The binder covers a surface of the DUF2922 domain-containing protein from Bacillaceae made up of an exposed strand edge, part of a helix and the loop that follows that helix. The strand offers backbone hydrogen bonds, while the helix and loop present a hydrophobic patch bordered by polar residues.

Target sequence: MENVLELYFLTEEGKTAKLSIDNPKMPVDQEAVRQAMDIIIESKVFLTKSGFYVSKEEAQLVETAKTEYSFM

Starting nanobody (VHH): QVQLVESGGGLVQPGGSLRLSCAASGFTSDSYGSVSMGWFRQAPGQGLEAVAAINSDGDYTYYADSVKGRFTISRDNSKNTLYLQMNSLRAEDTAVYYCAAQELDEYDPDQGKLYWGQGTLVTVSS

Structure prediction before any mutation:
């Protein structure tokens, strides 16, 4: 099973921006996610085309299961 | 595949120094030159804390108040490597240090990936 943690922010220009983390540490701790997003906003280092991240919108854990069908 | 690998952690006495490295692989030269990078840390039983960060050109840096004047972030884009020089270390600097990098999508730079290393342990103790 492959996991992607998707972090959604509002930017300075009012656009939704996504940061994705492949294969995050499991299980995902909601409080740790909230703190990480707050730090990303507060550090003002991570810039998008639409400006800095200014507020949190949501976080989603996307889990993908793959089933192989062999045609040998 | 982008990977970040930290090294340079260890046990050091208060007042000592360590230099952390973060080797980035899987970026193209142009892609690495367009990423912002940083160091984060997590002490036992504590939340995550931003330590220092640097933009792609190296002309803007951020430091947490707790490390200003003691830590220096730098990068060598020709080697795809991020550094953290830690001087005058204190017991409260004990933590796992993580390297992180933001890569913006070439076609929609409001979309990005955040890469995170496995961490390197720094212990400051007598």

All structures here are computed models, so every effect on binding is a prediction rather than a measurement. Numbering runs sequentially along each chain, without an antibody scheme.

At the start, CDR3 residues D110, G112 and L114 pair their backbones with target K18 and S20. Binder F40, A53, Y62, Q102 and L114 cover the patch around target I39, V45 and F46. This sequence is the first working design.

## Mutant 1: G112Y

G112Y, in CDR3, leaves computed binding about the same and is not kept. Tyrosine preserves the backbone pairing with target K18 and S20, rests against target T48 and hydrogen-bonds to the backbone of target K49. Binder D110 loses hydrogen bonds to target T48 and the S50 backbone, so gains and losses may cancel.

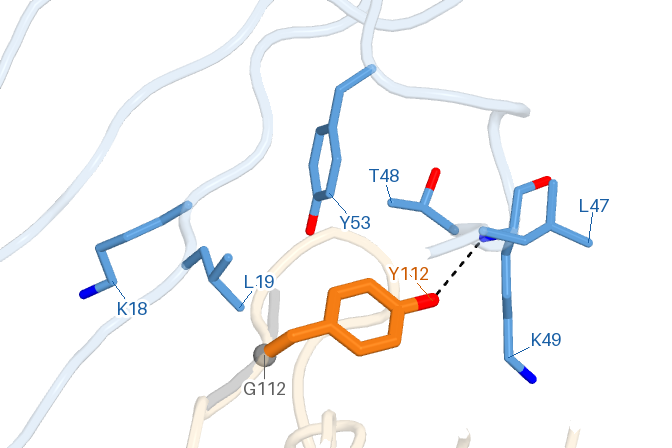
G112Y beside target K18, T48, K49 and Y53, with the old side chain gray, the new one orange and target residues blue. Dashes in these pictures mark polar contacts in a single prediction; a bond that most other predictions lack is treated as absent in the text.

## Mutant 2: Y62S and G112I

With Y62S in CDR2 and G112I in CDR3, the nanobody is predicted to bind far worse. Binder Y62 normally lies against target S43 and V45 while G112 pairs with the strand, but the mutant cannot be placed reliably on the target. This pair alone does not separate the two effects.

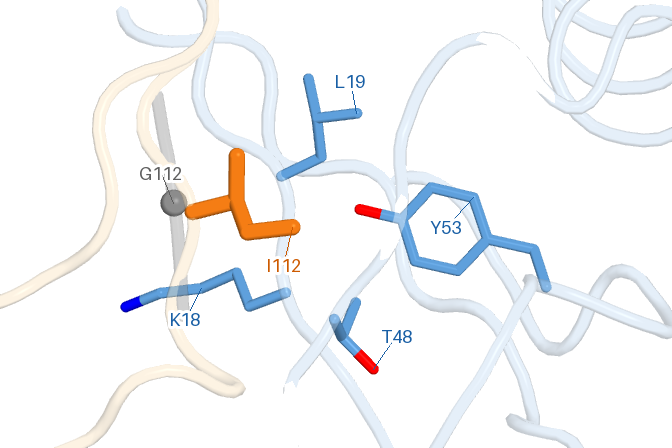
G112I near target K18, L19, T48 and Y53.

## Mutant 3: Q111T and G112W

The CDR3 pair Q111T and G112W underperforms in silico. Threonine touches target K18 as glutamine does, and tryptophan keeps the strand pairing while reaching target T48. Binder D110 loses the same hydrogen bonds as with G112Y, plus its contact with target A17. Unlike tyrosine, tryptophan adds no hydrogen bond in return, which may explain the difference, although Q111T could contribute.

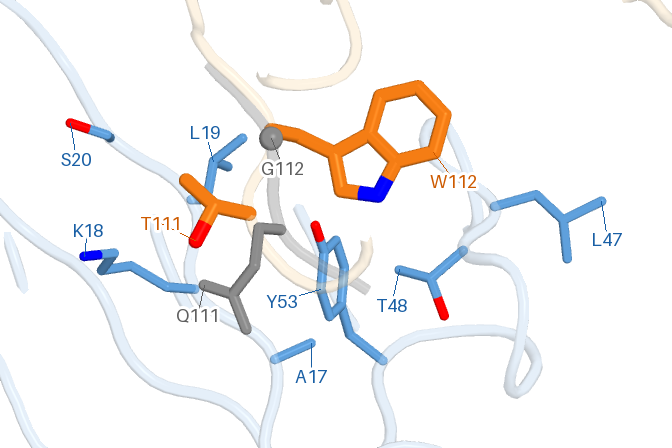
Q111T and G112W with target A17, K18, S20 and T48.

## Mutant 4: G112I

G112I alone is expected to reduce affinity sharply. Again no reliable bound arrangement emerges, so this substitution is enough to account for mutant 2. Since tyrosine is tolerated, size alone is an unlikely cause. Isoleucine branches right beside the backbone and may obstruct pairing with target K18 and S20.

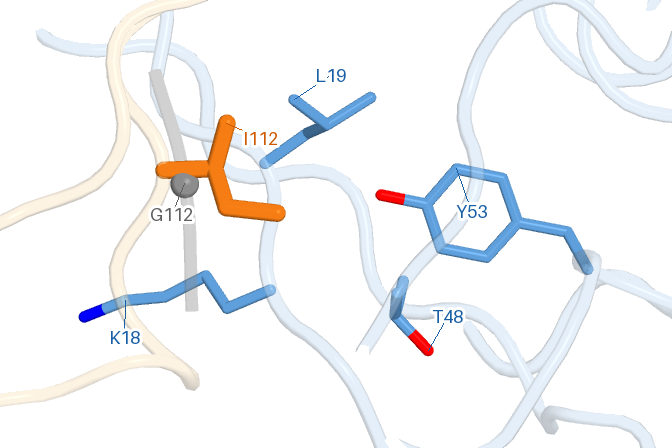
G112I among target K18, L19, T48 and Y53.

## Mutant 5: Q102I

Q102I, in CDR3, makes little difference to predicted affinity. Glutamine contacts target F46 and hydrogen-bonds to target Y53. Isoleucine gives up that bond but touches target L19 as well as F46, and binder S36 also meets F46. The added packing seems to offset the polar loss.

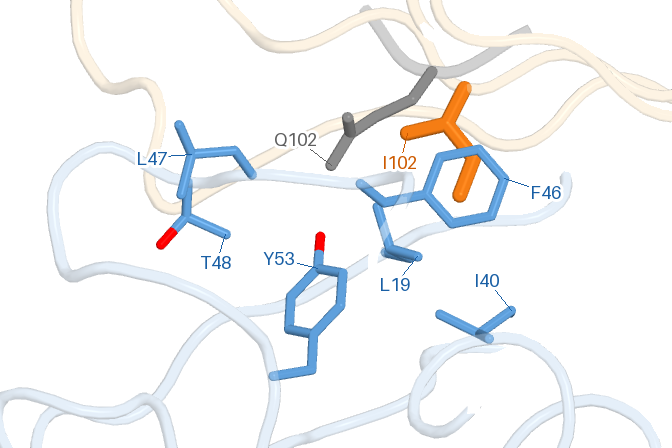
Q102I with target L19, F46 and Y53.

## Mutant 6: K113E

After K113E in CDR3, the modelled interaction is about as strong as before. A salt bridge with target D22 gives way to neighbouring negative charges, which should be unfavourable. The contacts do not explain this tolerance, though water may screen the charges.

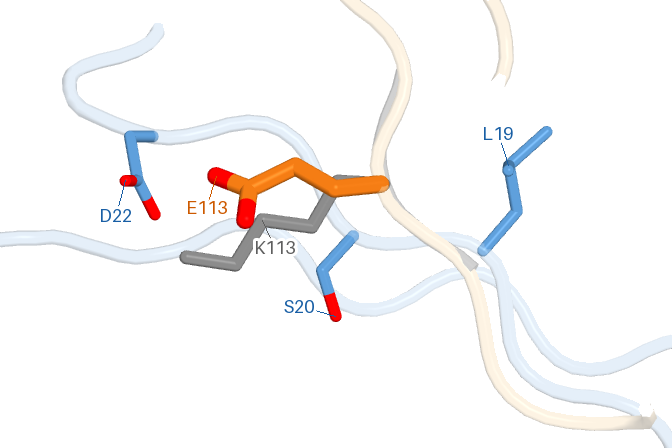
K113E near target S20 and D22.

## Mutant 7: L104R

Computed binding goes down with L104R in CDR3. Leucine only grazes target L47 and T48, and arginine does likewise while also brushing target K49. Binder D110 and Q111 gain hydrogen bonds, so the contacts give no clear cause. Placing a positive charge near target K49 is one possibility.

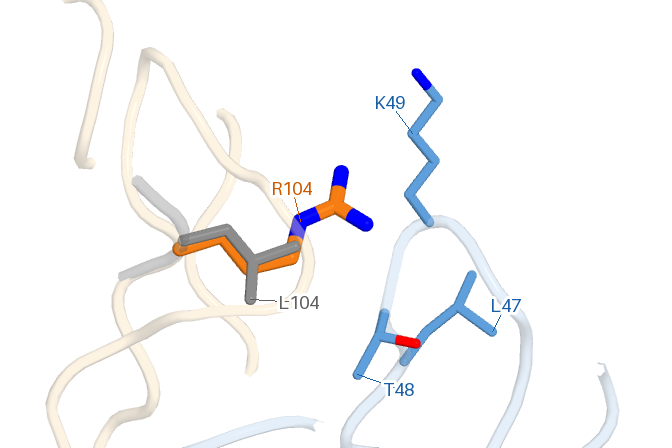
L104R beside target L47, T48 and K49.

## Mutant 8: Q102M

Q102M performs on a par with the working design in silico. Like isoleucine, methionine trades the bond to target Y53 for contact with target L19. Binder S36 gains contact with target F46 as binder F40 loses it, and a hydrogen bond appears at binder Q111 as one disappears at D110. The starting sequence remains the working design.

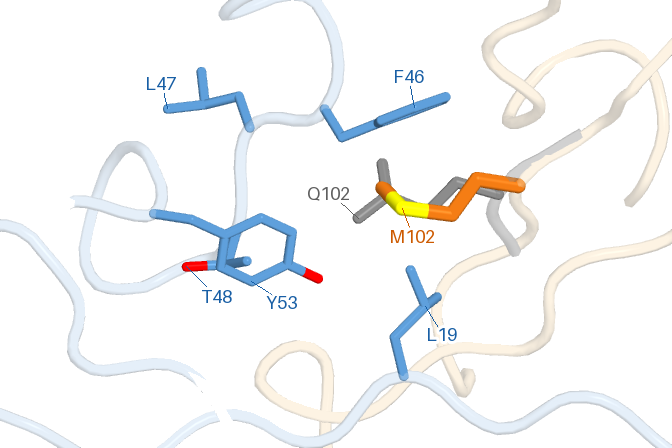
Q102M with target L19, F46 and Y53.

## Mutant 9: S29D and P109G

Together, S29D in CDR1 and P109G in CDR3 are expected to enhance affinity, and both enter the working design. Position 29 has no lasting target contact before or after. Proline leans on target K49, whereas glycine forms a backbone hydrogen bond with it. Binder S36 and L104 also settle against target F46 and T48, respectively. Glycine's flexibility and free backbone NH plausibly suit this loop, but neither substitution is tested alone.

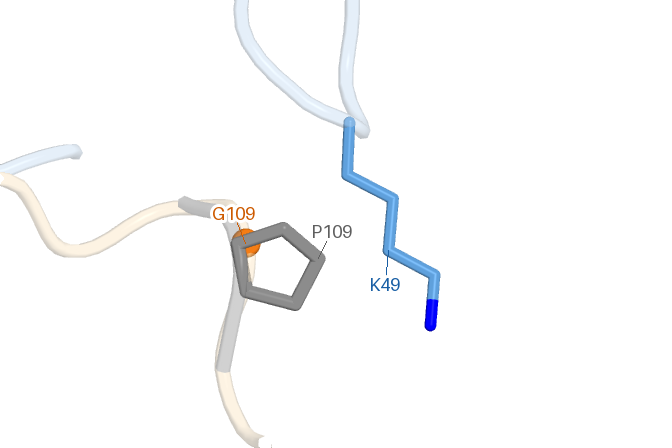
P109G next to target K49.

## Mutant 10: Q102W

Q102W weakens the modelled interaction. In the working design, glutamine hydrogen-bonds to target Y53 and the backbone of target L47. Tryptophan loses these bonds and lies against target V45 and F46. Binder S36, Y60 and G109 also lose their respective links to target F46, K44 and K49, suggesting that the large ring disturbs the fit along the loop.

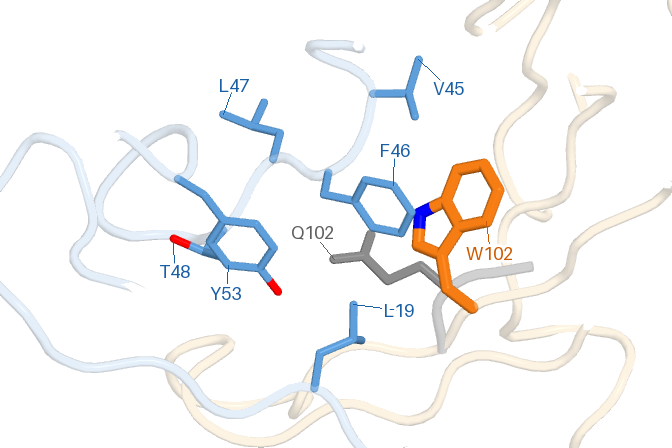
Q102W among target V45, F46, L47 and Y53.

## Mutant 11: S36A and Q102L

Combining S36A in CDR1 with Q102L sends computed binding down steeply. Alanine still touches target F46, and leucine contacts target L19 and F46 without glutamine's hydrogen bonds. Binder Y60, L104 and L114 lose contacts with target K44, T48 and F46, respectively. Isoleucine and methionine are tolerated at 102 in the starting sequence, so leucine's shape, S36A or the changed background could be responsible.

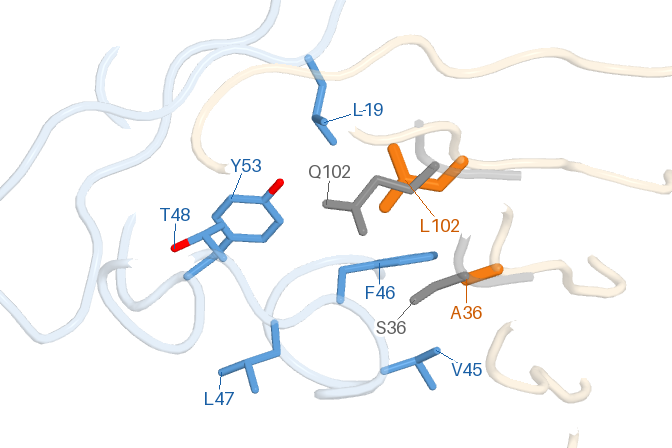
S36A and Q102L with target L19, F46, L47 and Y53.

## Mutant 12: Y60S and Q111T

Y60S in CDR2 with Q111T in CDR3 leaves predicted affinity essentially unchanged, and neither is kept. Serine loses tyrosine's hydrogen bond to the backbone of target K44, threonine only skims target K18, and binder L104 eases away from target T48. These contacts appear dispensable.

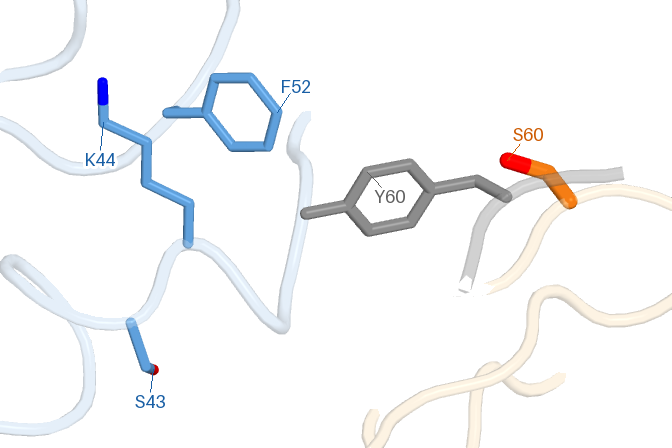
Y60S near target S43, K44 and F52.

## Mutant 13: M37V

M37V, in CDR1, has no clear effect on computed binding. Methionine makes only a glancing contact with target F46, and the shorter valine makes no steady one, so little seems to be lost.

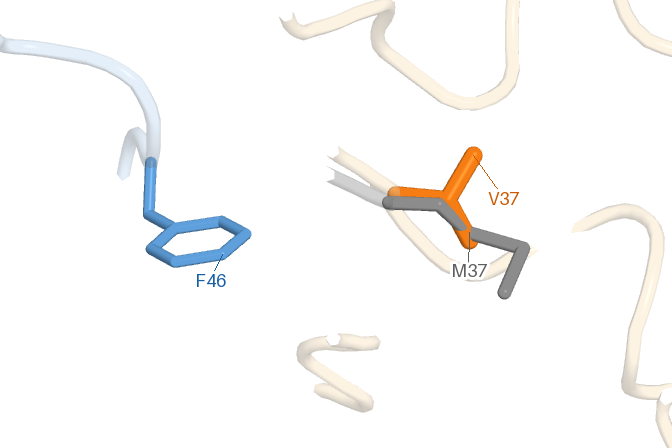
M37V and target F46.

## Mutant 14: M37L

The M37L mutant is predicted to bind better and becomes the working design. Leucine, like methionine, only brushes target F46. Binder framework residue F40 gains contact with target V45, while binder L104 loosens from target T48. The benefit may be indirect, with leucine positioning its neighbours in a way that methionine and valine do not.

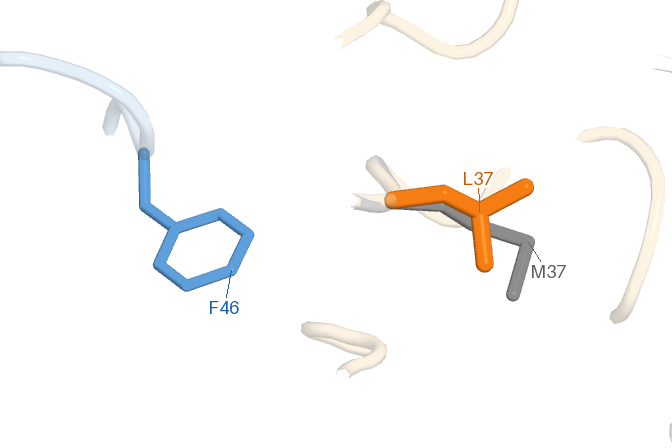
M37L and target F46.

## Mutant 15: T28S

With T28S in CDR1, the modelled interaction holds steady, and threonine stays. Neither side chain keeps contact with the target, which probably explains why removing a methyl group matters little.

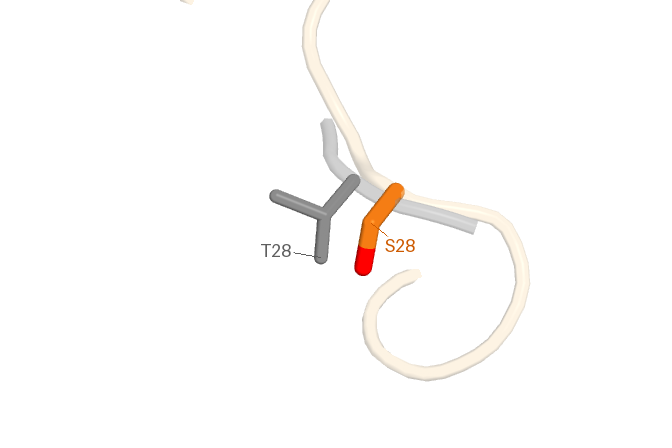
T28S, with no target residue close enough to show.

## Mutant 16: L114S

L114S, in CDR3, is expected to reduce affinity greatly. Leucine pairs its backbone with target S20 and fits its side chain against target L19, I21 and F46. The serine mutant yields no dependable complex. A small polar side chain presumably cannot replace this hydrophobic bridge between the target's strand and loop.

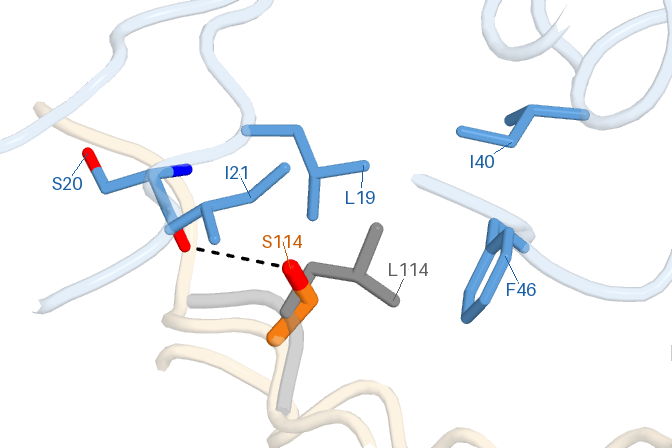
L114S with target L19, S20, I21 and F46.

## Mutant 17: L104Q and G112E

L104Q and G112E, both in CDR3, underperform by a wide margin in silico. Position 104 stays at the fringe of the target loop. Glutamate keeps the strand pairing, touches target T48 and hydrogen-bonds to target Y53, while binder F40 loses target V45. Partly burying a charge may cost more than the new contacts return, though L104Q cannot be ruled out.

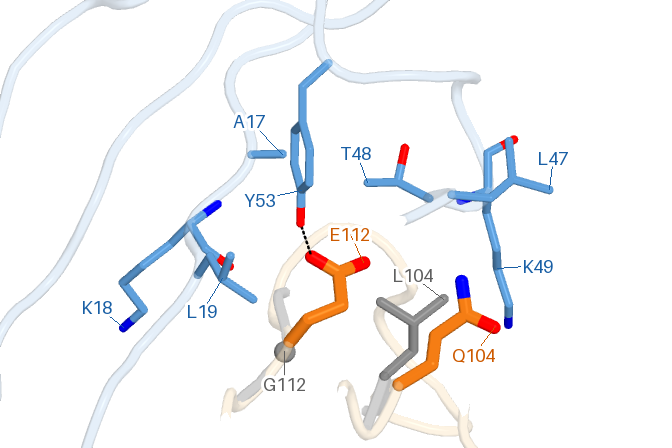
L104Q and G112E near target K18, T48, K49 and Y53.

## Mutant 18: Q102W

Q102W, now in the design carrying M37L, makes the modelled interaction much weaker. Tryptophan again exchanges hydrogen bonds with target L47 and Y53 for contact with target V45. Binder S36, F40 and Y60 lose their respective contacts with target F46, V45 and K44, again consistent with crowding.

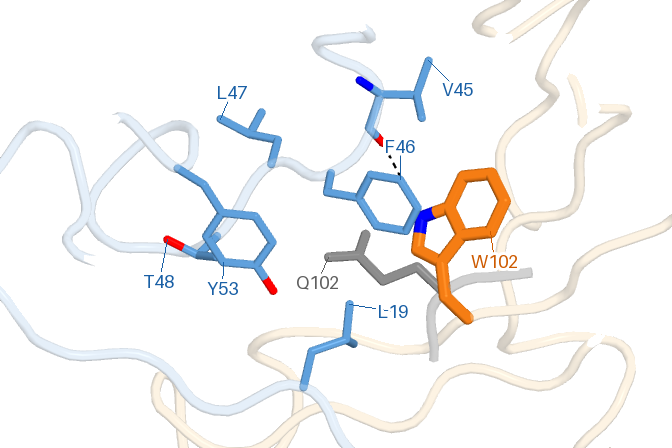
Q102W beside target V45, F46, L47 and Y53.

## Mutant 19: Y62L and E103L

Computed binding goes up with Y62L in CDR2 and E103L in CDR3, and both are kept. Leucine 62 retains tyrosine's contact with target V45 but not S43, and position 103 has no steady target contact in either form. Binder K113 now packs against target D22, while binder Y60 loses its bond to target K44. These changes do not clearly explain the gain or assign it to either substitution.

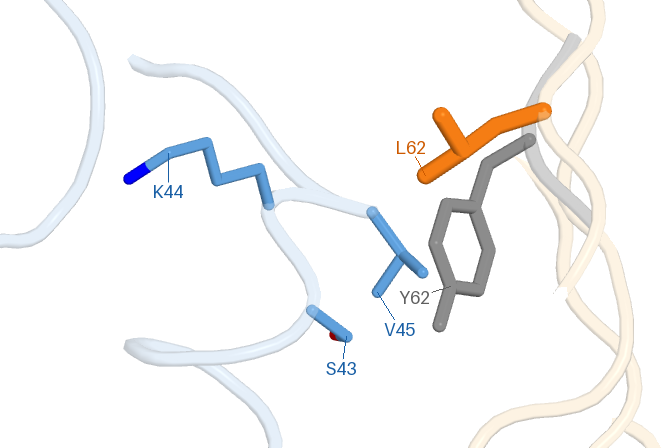
Y62L near target S43, K44 and V45.

## What the target wants

The best design carries S29D, M37L, Y62L, E103L and P109G, and is predicted to bind far better than the start.

Final sequence: QVQLVESGGGLVQPGGSLRLSCAASGFTDDSYGSVSLGWFRQAPGQGLEAVAAINSDGDYTLYADSVKGRFTISRDNSKNTLYLQMNSLRAEDTAVYYCAAQLLDEYDGDQGKLYWGQGTLVTVSS

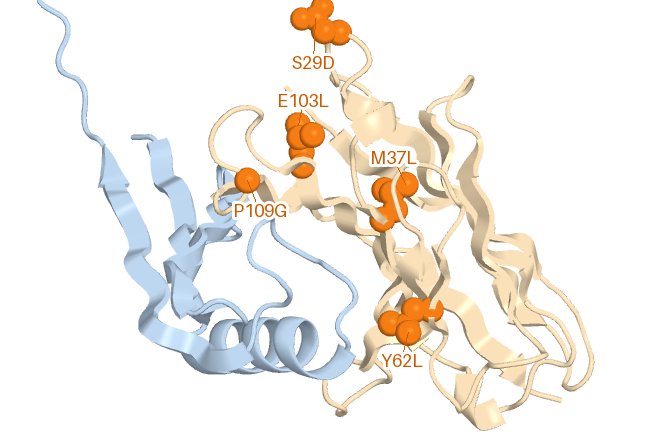
The final complex, with the target pale blue, the binder pale orange and side chains that differ from the start as orange spheres.

The predictions favor a CDR3 whose backbone at 110, 112 and 114 pairs with target K18 and S20, with a hydrophobic leucine at 114 reaching target I21 and F46. Glycine suits binder position 112, although tyrosine is tolerated. Glutamine suits 102, combining packing on target F46 with hydrogen bonds to the loop, while isoleucine and methionine only match it in the starting background.

Around target V45 and F46, the models favor nonpolar cover from binder F40, A53 and L62, supported by leucine at 37. Glycine at 109 allows a backbone bond to target K49, though both G109 and L62 are favored only as members of pairs. The side chains at binder 28, 60, 111 and 113 appear more permissive.

The predictions argue against isoleucine at 112, serine at 114, tryptophan at 102 and arginine at 104. G112W, G112E and Q102L are also suspect, but each appears only alongside another substitution. Extra contacts alone do not ensure better predicted binding, especially when they displace existing ones along the target loop.